Side-chain replacements in a minibinder against a MerR family regulator

The target was a DNA-binding transcriptional regulator of the MerR family, from Actinomycetes.

Target sequence: MQMLIGELAEYVGTSPRSLRHYEQQGLLSPERGANGYRVYDETDVIRAVNVKELFDAGLTSADVRQYLVAGCLDQPLMAAPRCSAELETVRQRLASVDELIGRLERTRERLVERSRGLEDELDVG

Starting binder sequence: SNLQELLALAKAEIESLAREIMARSEEKNEEVLFLLEEMEDAEKSDPETRMIRFSEIIDDLNAILREVQ

Modelled complex:
């Protein structure tokens, strides 16, 4: 059964903007109907669901393309064996998250110091 | 909690990066809007998952910002 963009967005739990983004990033390649509308087949549906799940897990578009290159998007991601791209992408995400947390902690510390100084000046606190 | 404070800071950073990019380039508006939608969707996740997803969004926004500078 084929779907149009609005039907697929509802099925996947996302938006038409997201599906157009997936296409722009080379993660989907729907056919065009006679009237120029995007038409998604069963393979497109499986791939779109997988792509949404990976974005929900916090992967970047570049990470998702690594899954695509590894051949992991044409079957539900719950299949065994695990995708060969998974370990590298998880390691990259962990490193990125750790870096962000460290930077935000430093920002938080500066704000705490600023707040304490303002409390002293305003005699609150 | 400390995690909630970090999430608020991360969200503020996402919003700030989005504004800066859109001020510099209309060409990138659709990509930025996609990422803002991802941020809104991530708000539905538990705090730890949300931090991971915010990190991804920030990384993508920074990559876009480098393209438009």
């Amino acid at each position: 059964m084929q779907m149009l963009i609005g039907e697929l967005a509802e099925y996947v739990g996302t938006s038409p903007r997201s599906l157009r983004h997936y296409e722009q990033q080379g993660l989907l390649s729907p056919e065009r109907g006679a009237n120029g509308y995007r038409v998604y087949d069963e393979t497109d549906v499986i791939r779109a669901v997988n792509v949404k799940e990976l974005f929900d897990a916090g992967l970047t578009s570049a990470d998702v393309r690594q899954y695509l290159v590894a051949g992991c998007l044409d079957q539900p991601l719950m299949a065994a064996p695990r995708c060969s791209a998974e370990l590298e992408t998880v390691r990259q995400r962990l490193a990125s998250v750790d870096e962000l947390i460290g930077r935000l902690e430093r920002t938080r510390e500066r704000l705490v110091e600023r707040s304490r100084g303002l409390e002293d000046e305003l005699d609150v606190g | 909690s400390n995690l909630q404070e970090l999430l608020a800071l991360a969200k503020a950073e996402i919003e700030s990066l989005a504004r800066e990019i859109m001020a510099r380039s209309e060409e990138k508006n659709e990509e930025v809007l996609f990422l803002l939608e991802e941020m809104e969707d991530a708000e539905k996740s538990d705090p730890e998952t949300r931090m991971i997803r915010f990190s991804e969004i920030i990384d993508d926004l920074n990559a876009i910002l480098r393209e438009v500078q």

All structures and effects described here came from computation, and none was measured by experiment.

1. The first round made the replacement E30Y in binder helix 2, where E30 formed a salt bridge with target R17. It was predicted to weaken binding greatly. The variant could not be placed reliably on the target, possibly because a neutral ring cannot supply the charge that paired with the arginine.

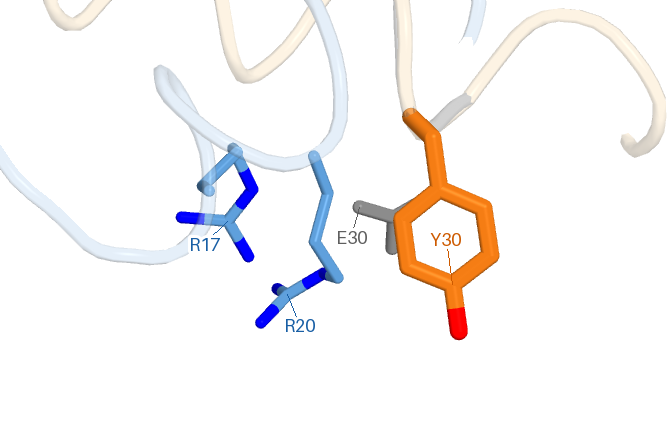
E30Y laid onto the earlier design's pose, with the old side chain gray, the new one orange, and target R17 and R20 blue. In every panel, a dashed line is a polar contact in that particular model; the text goes by what most predictions agree on, which may be fewer bonds.

2. E38V removed a helix 2 carboxylate that lay near the like charge of target D56. Introduced into the working design, still the starting sequence, it produced a large loss in predicted binding. No dependable complex emerged. Valine is nonpolar, β-branched and a poor helix former, which may have outweighed any relief from repulsion.

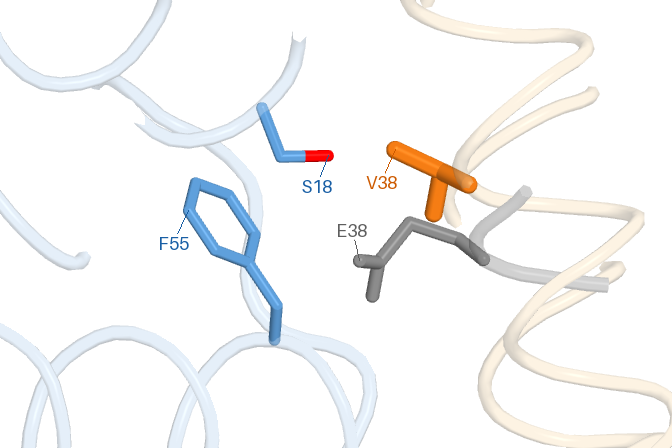
E38V with target S18 and F55.

3. S55Y changed a helix 3 serine that hydrogen-bonded to target S96 and rested against V97. The variant's predicted affinity was far lower than that of the working design. Its position on the target was uncertain, and the likely explanation was too little room for a ring where serine had fitted.

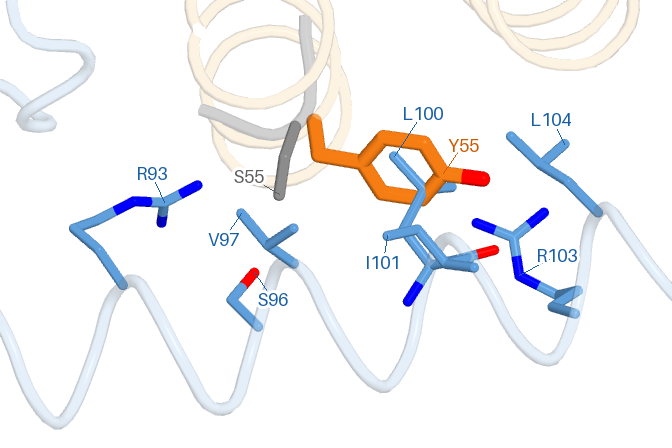
S55Y laid onto the earlier design's pose, with target residues including S96, V97 and L100.

4. E38Q returned to the binder glutamate near target D56. It strengthened predicted binding and entered the working design. Q38 only grazed target S18 and F55, so the benefit probably came from removing repulsion. Unlike valine, glutamine dropped the charge while keeping a long, polar side chain suited to a helix.

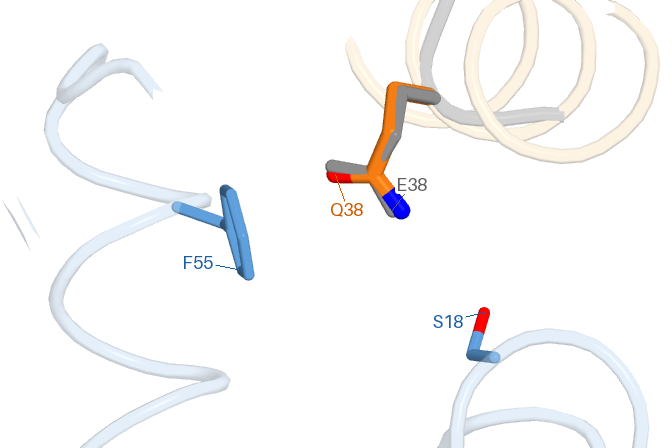
E38Q with target S18 and F55.

5. E31Q neutralized a helix 2 glutamate in marginal contact with target H21, Q24 and Q25. It produced essentially no net change in computed binding and was not kept. Q31 settled against target Q24, while elsewhere binder E56 gained packing with target R93 and binder N2 lost packing with target R108. The negative charge at position 31 appeared dispensable.

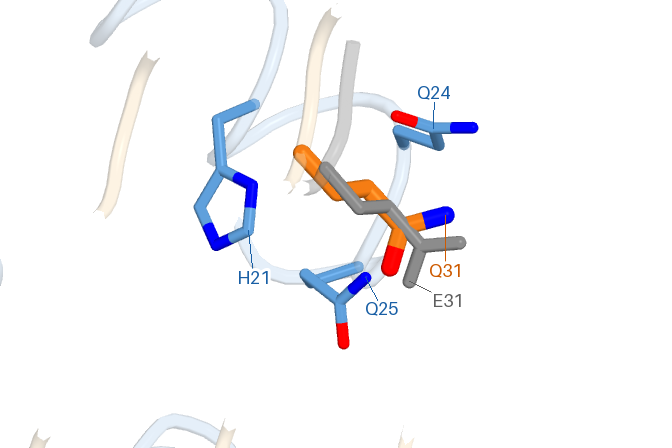
E31Q with target H21, Q24 and Q25.

6. M51F replaced the helix 3 methionine that lay against target I101. Predicted affinity fell far below that of the working design, and no trustworthy binding arrangement was found. Both residues are hydrophobic, so shape was the likely problem: a rigid ring cannot adapt as methionine does.

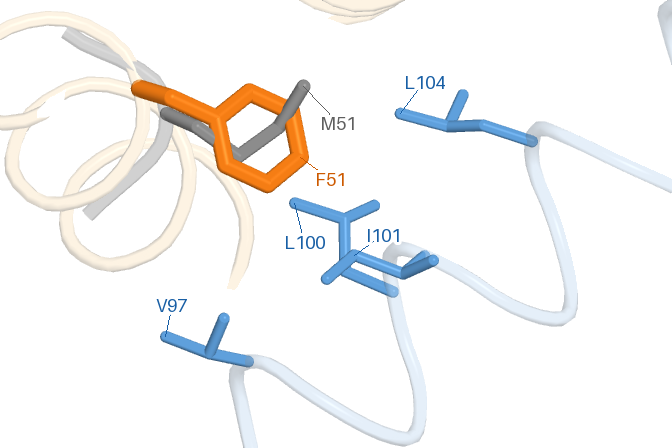
M51F with target V97, L100, I101 and L104.

7. F34Y added a hydroxyl to the helix 2 ring nestled among target S18, H21, Y22 and F55. It sharply weakened modelled binding. Y34 touched target R17, S18 and H21 but no longer Y22 or F55. Binder Q38 gained a hydrogen bond to target S18, while binder D60 lost contact with target T60 and the S61 backbone. The hydroxyl may have been poorly accommodated in this aromatic patch, shifting the binder.

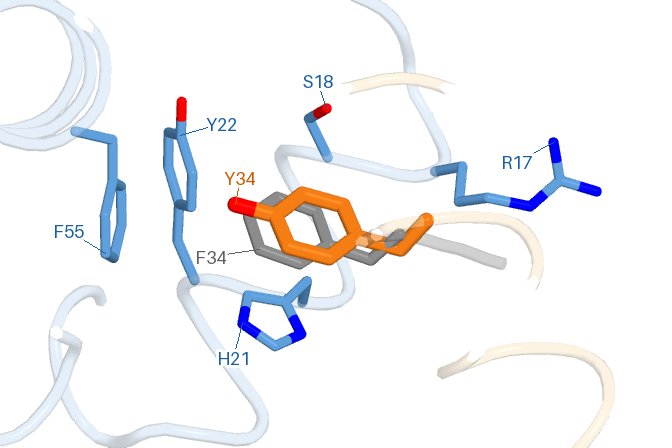
F34Y with target R17, S18, H21, Y22 and F55.

8. N2L altered a helix 1 asparagine that both leaned on target R108 and hydrogen-bonded to it. In the working design it produced a large predicted loss of binding, leaving the complex poorly defined. Leucine is of roughly similar size but has no polar group, which suggested that the hydrogen bond mattered.

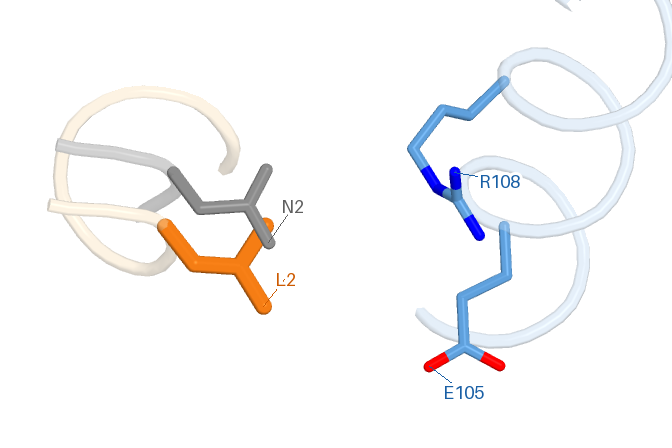
N2L with target E105 and R108.

9. E5D shortened the helix 1 acid that packed against target R108 and formed a salt bridge with it. Predicted affinity was higher, and D5 joined Q38 in the working design. Aspartate preserved both interactions, and the distant binder D60 gained a hydrogen bond to target S61. A shorter side chain may cost less to immobilize, but the local contacts did not explain the gain.

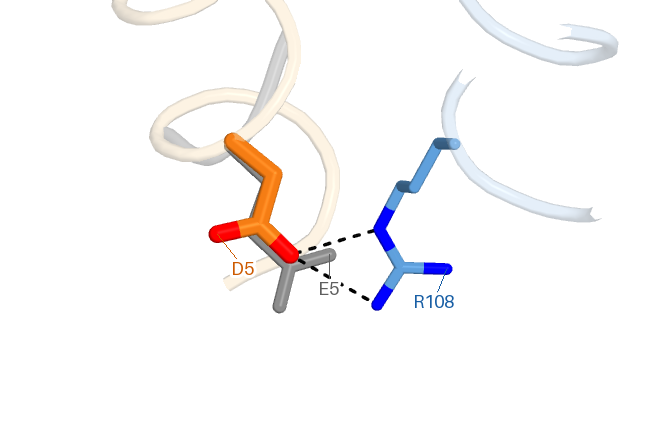
E5D with target R108.

10. D60E lengthened a helix 3 acid that touched target T60 and hydrogen-bonded to S61, including its backbone. It left predicted binding about as it was, so D60 stayed. E60 made the same contacts, suggesting that the carboxylate mattered more than its reach.

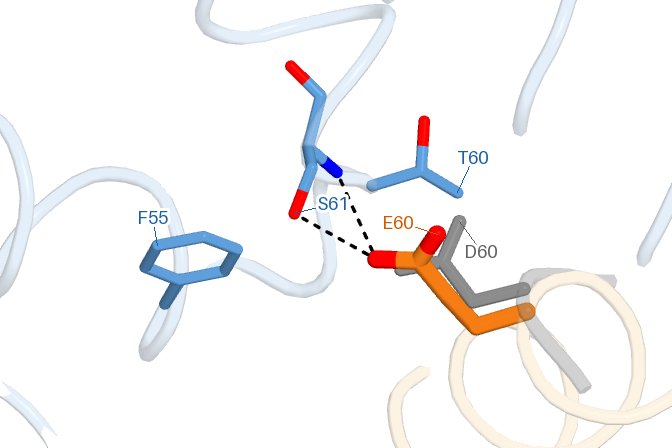
D60E with target F55, T60 and S61.

11. D60K reversed the charge of that same binder residue beside target T60 and S61. It produced a large loss in computed binding, and the variant had no reliable placement. Lysine's side chain cannot accept hydrogen bonds, so it presumably could not engage S61 as either acid had.

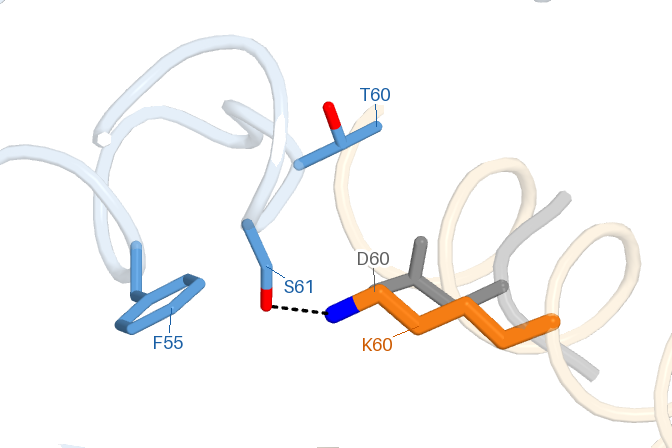
D60K with target F55, T60 and S61.

12. E56L replaced a helix 3 glutamate lying along the target loop of G58, L59 and T60. Predicted affinity was far lower. L56 kept those contacts and reached target R93, but binder E37 lost packing with target R17 and binder D60 lost a hydrogen bond to target S61. Branched bulk against the loop may have disturbed the fit elsewhere.

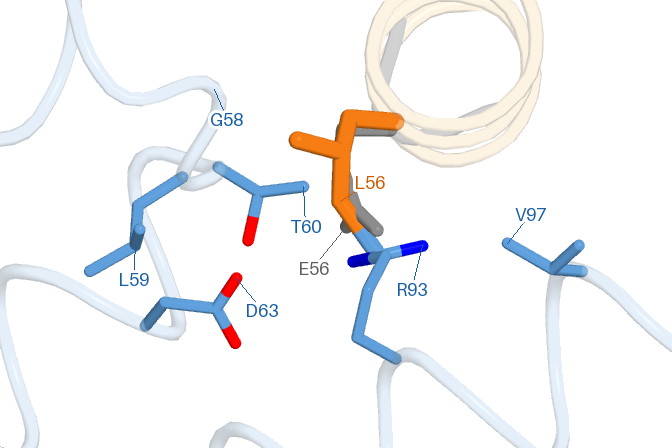
E56L with target residues including G58, L59, T60 and R93.

13. L33K changed the helix 2 leucine that rested on target R17. It was predicted to weaken binding severely, and the model gave no convincing complex. Lysine probably traded a nonpolar contact for repulsion from the arginine.

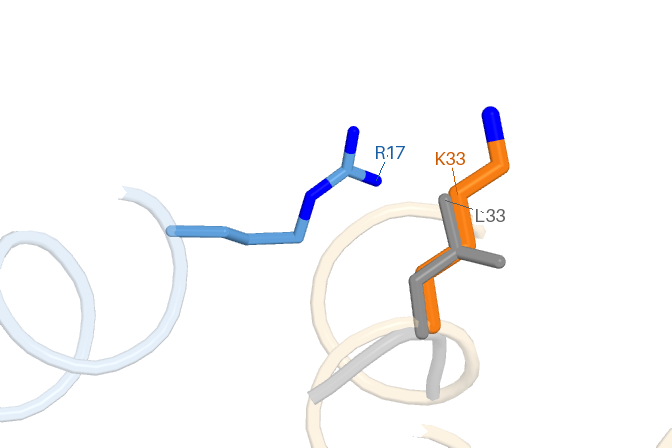
L33K with target R17.

14. N2H revisited the binder asparagine that packed and hydrogen-bonded with target R108. It produced a loss in predicted binding, though a milder one than leucine had. H2 retained the packing without the hydrogen bond, again pointing to the value of the asparagine amide.

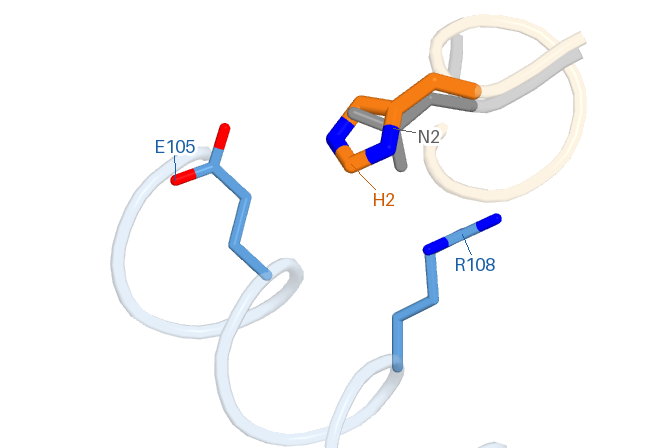
N2H with target E105 and R108.

15. E31K reversed the charge of the binder glutamate that skimmed target H21, Q24 and Q25. Computed affinity was far below that of the working design. K31 only brushed target Q25, binder L6 lost contact with target R108, and binder D60 lost its hydrogen bonding to target S61. Since glutamine had been tolerated, the positive charge was the likely cause, although such light local contacts did not explain so large an effect.

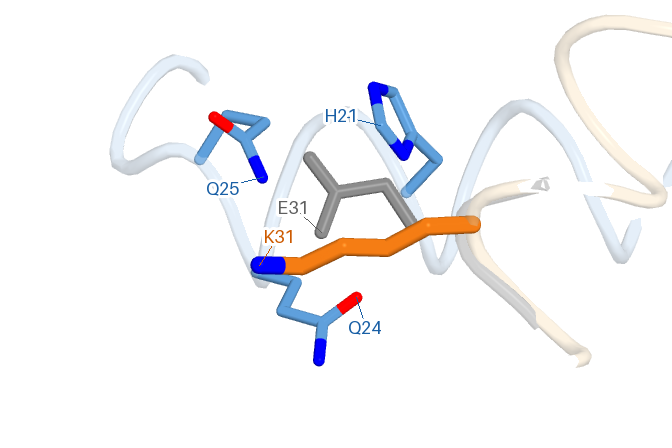
E31K with target H21, Q24 and Q25.

16. I52W enlarged a helix 3 residue in loose contact with target A57, G58 and V97. It greatly weakened predicted binding. W52 hydrogen-bonded to the backbone of target A57 and pressed against G58, R93, L94 and V97, while binder D60 lost a hydrogen bond to target S61. Despite its added contacts, the indole may have acted as a wedge.

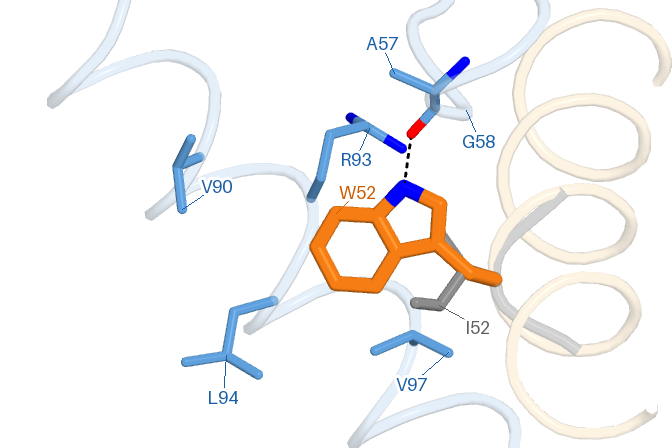
I52W with target residues including A57, G58, R93, L94 and V97.

17. E56A trimmed the binder glutamate lying along target G58, L59 and T60 to a methyl group. It produced a large gain in predicted binding and was carried forward. A56 touched only target T60, but binder E37 gained a hydrogen bond to target S18 and binder D60 gained packing with target S61, although binder N2 lost packing with target R108. Leucine had also removed the charge, so small size probably helped the binder seat against the loop.

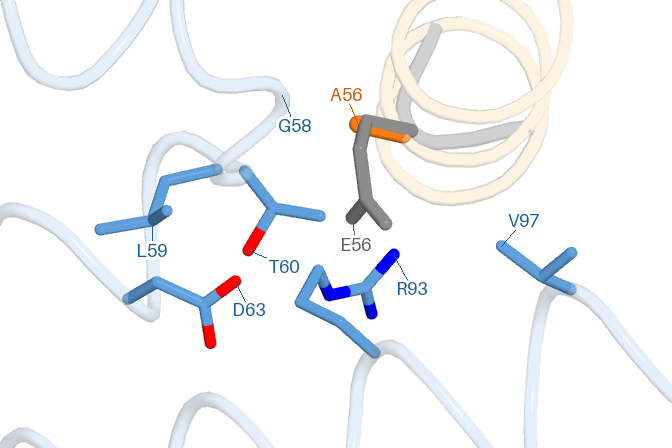
E56A with target residues including G58, L59, T60 and R93.

18. M51L again replaced the binder methionine against target I101. Predicted affinity was similar, and M51 was retained. L51 kept the I101 contact, while binder L6 lost its contact with target R108. Taken with the phenylalanine result, this suggested a preference for aliphatic side chains here.

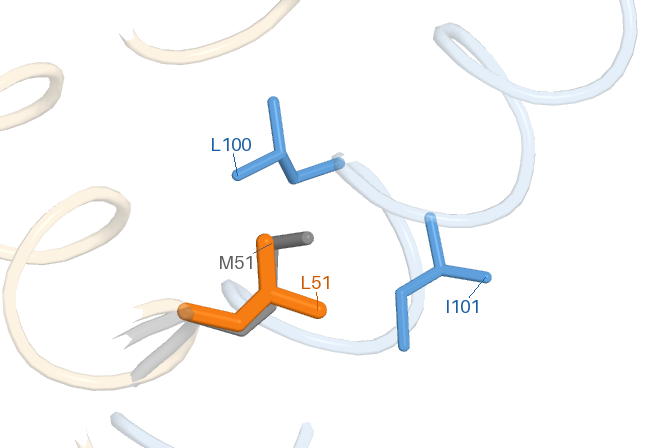
M51L with target L100 and I101.

The best design of the series carried E5D, E38Q and E56A, and its predicted binding was far stronger than that of the start.

Final binder sequence: SNLQDLLALAKAEIESLAREIMARSEEKNEEVLFLLEQMEDAEKSDPETRMIRFSAIIDDLNAILREVQ

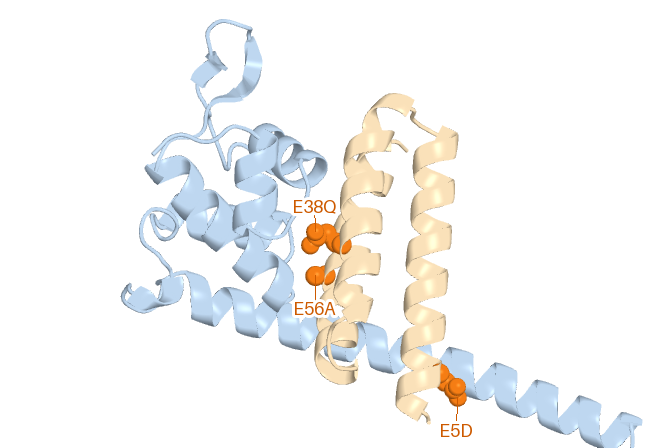
The whole final complex, with the target pale blue, the binder pale orange, and the side chains that differ from the start as orange spheres.

For this target, the predictions favored acidic or polar partners for its arginines: binder N2 and D5 at target R108, and binder E30, backed by nonpolar L33, at target R17. They also favored phenylalanine at binder position 34 for the aromatic patch, methionine or leucine at 51 against target I101, and either acid at 60 beside target S61. Binder L6, L9 and I58 supplied further packing, and binder E13, R53 and D59 formed salt bridges with target R103, D56 and R93 respectively, though none of these was varied.

Near target D56, the predictions preferred a neutral, polar glutamine at binder position 38, and against the target loop they preferred a small alanine at binder position 56. They disfavored lysine at binder positions 31, 33 and 60, aromatic rings at 30, 51, 52 and 55, a ring hydroxyl at 34, valine at 38, leucine at 56, and loss of the hydrogen bond at 2.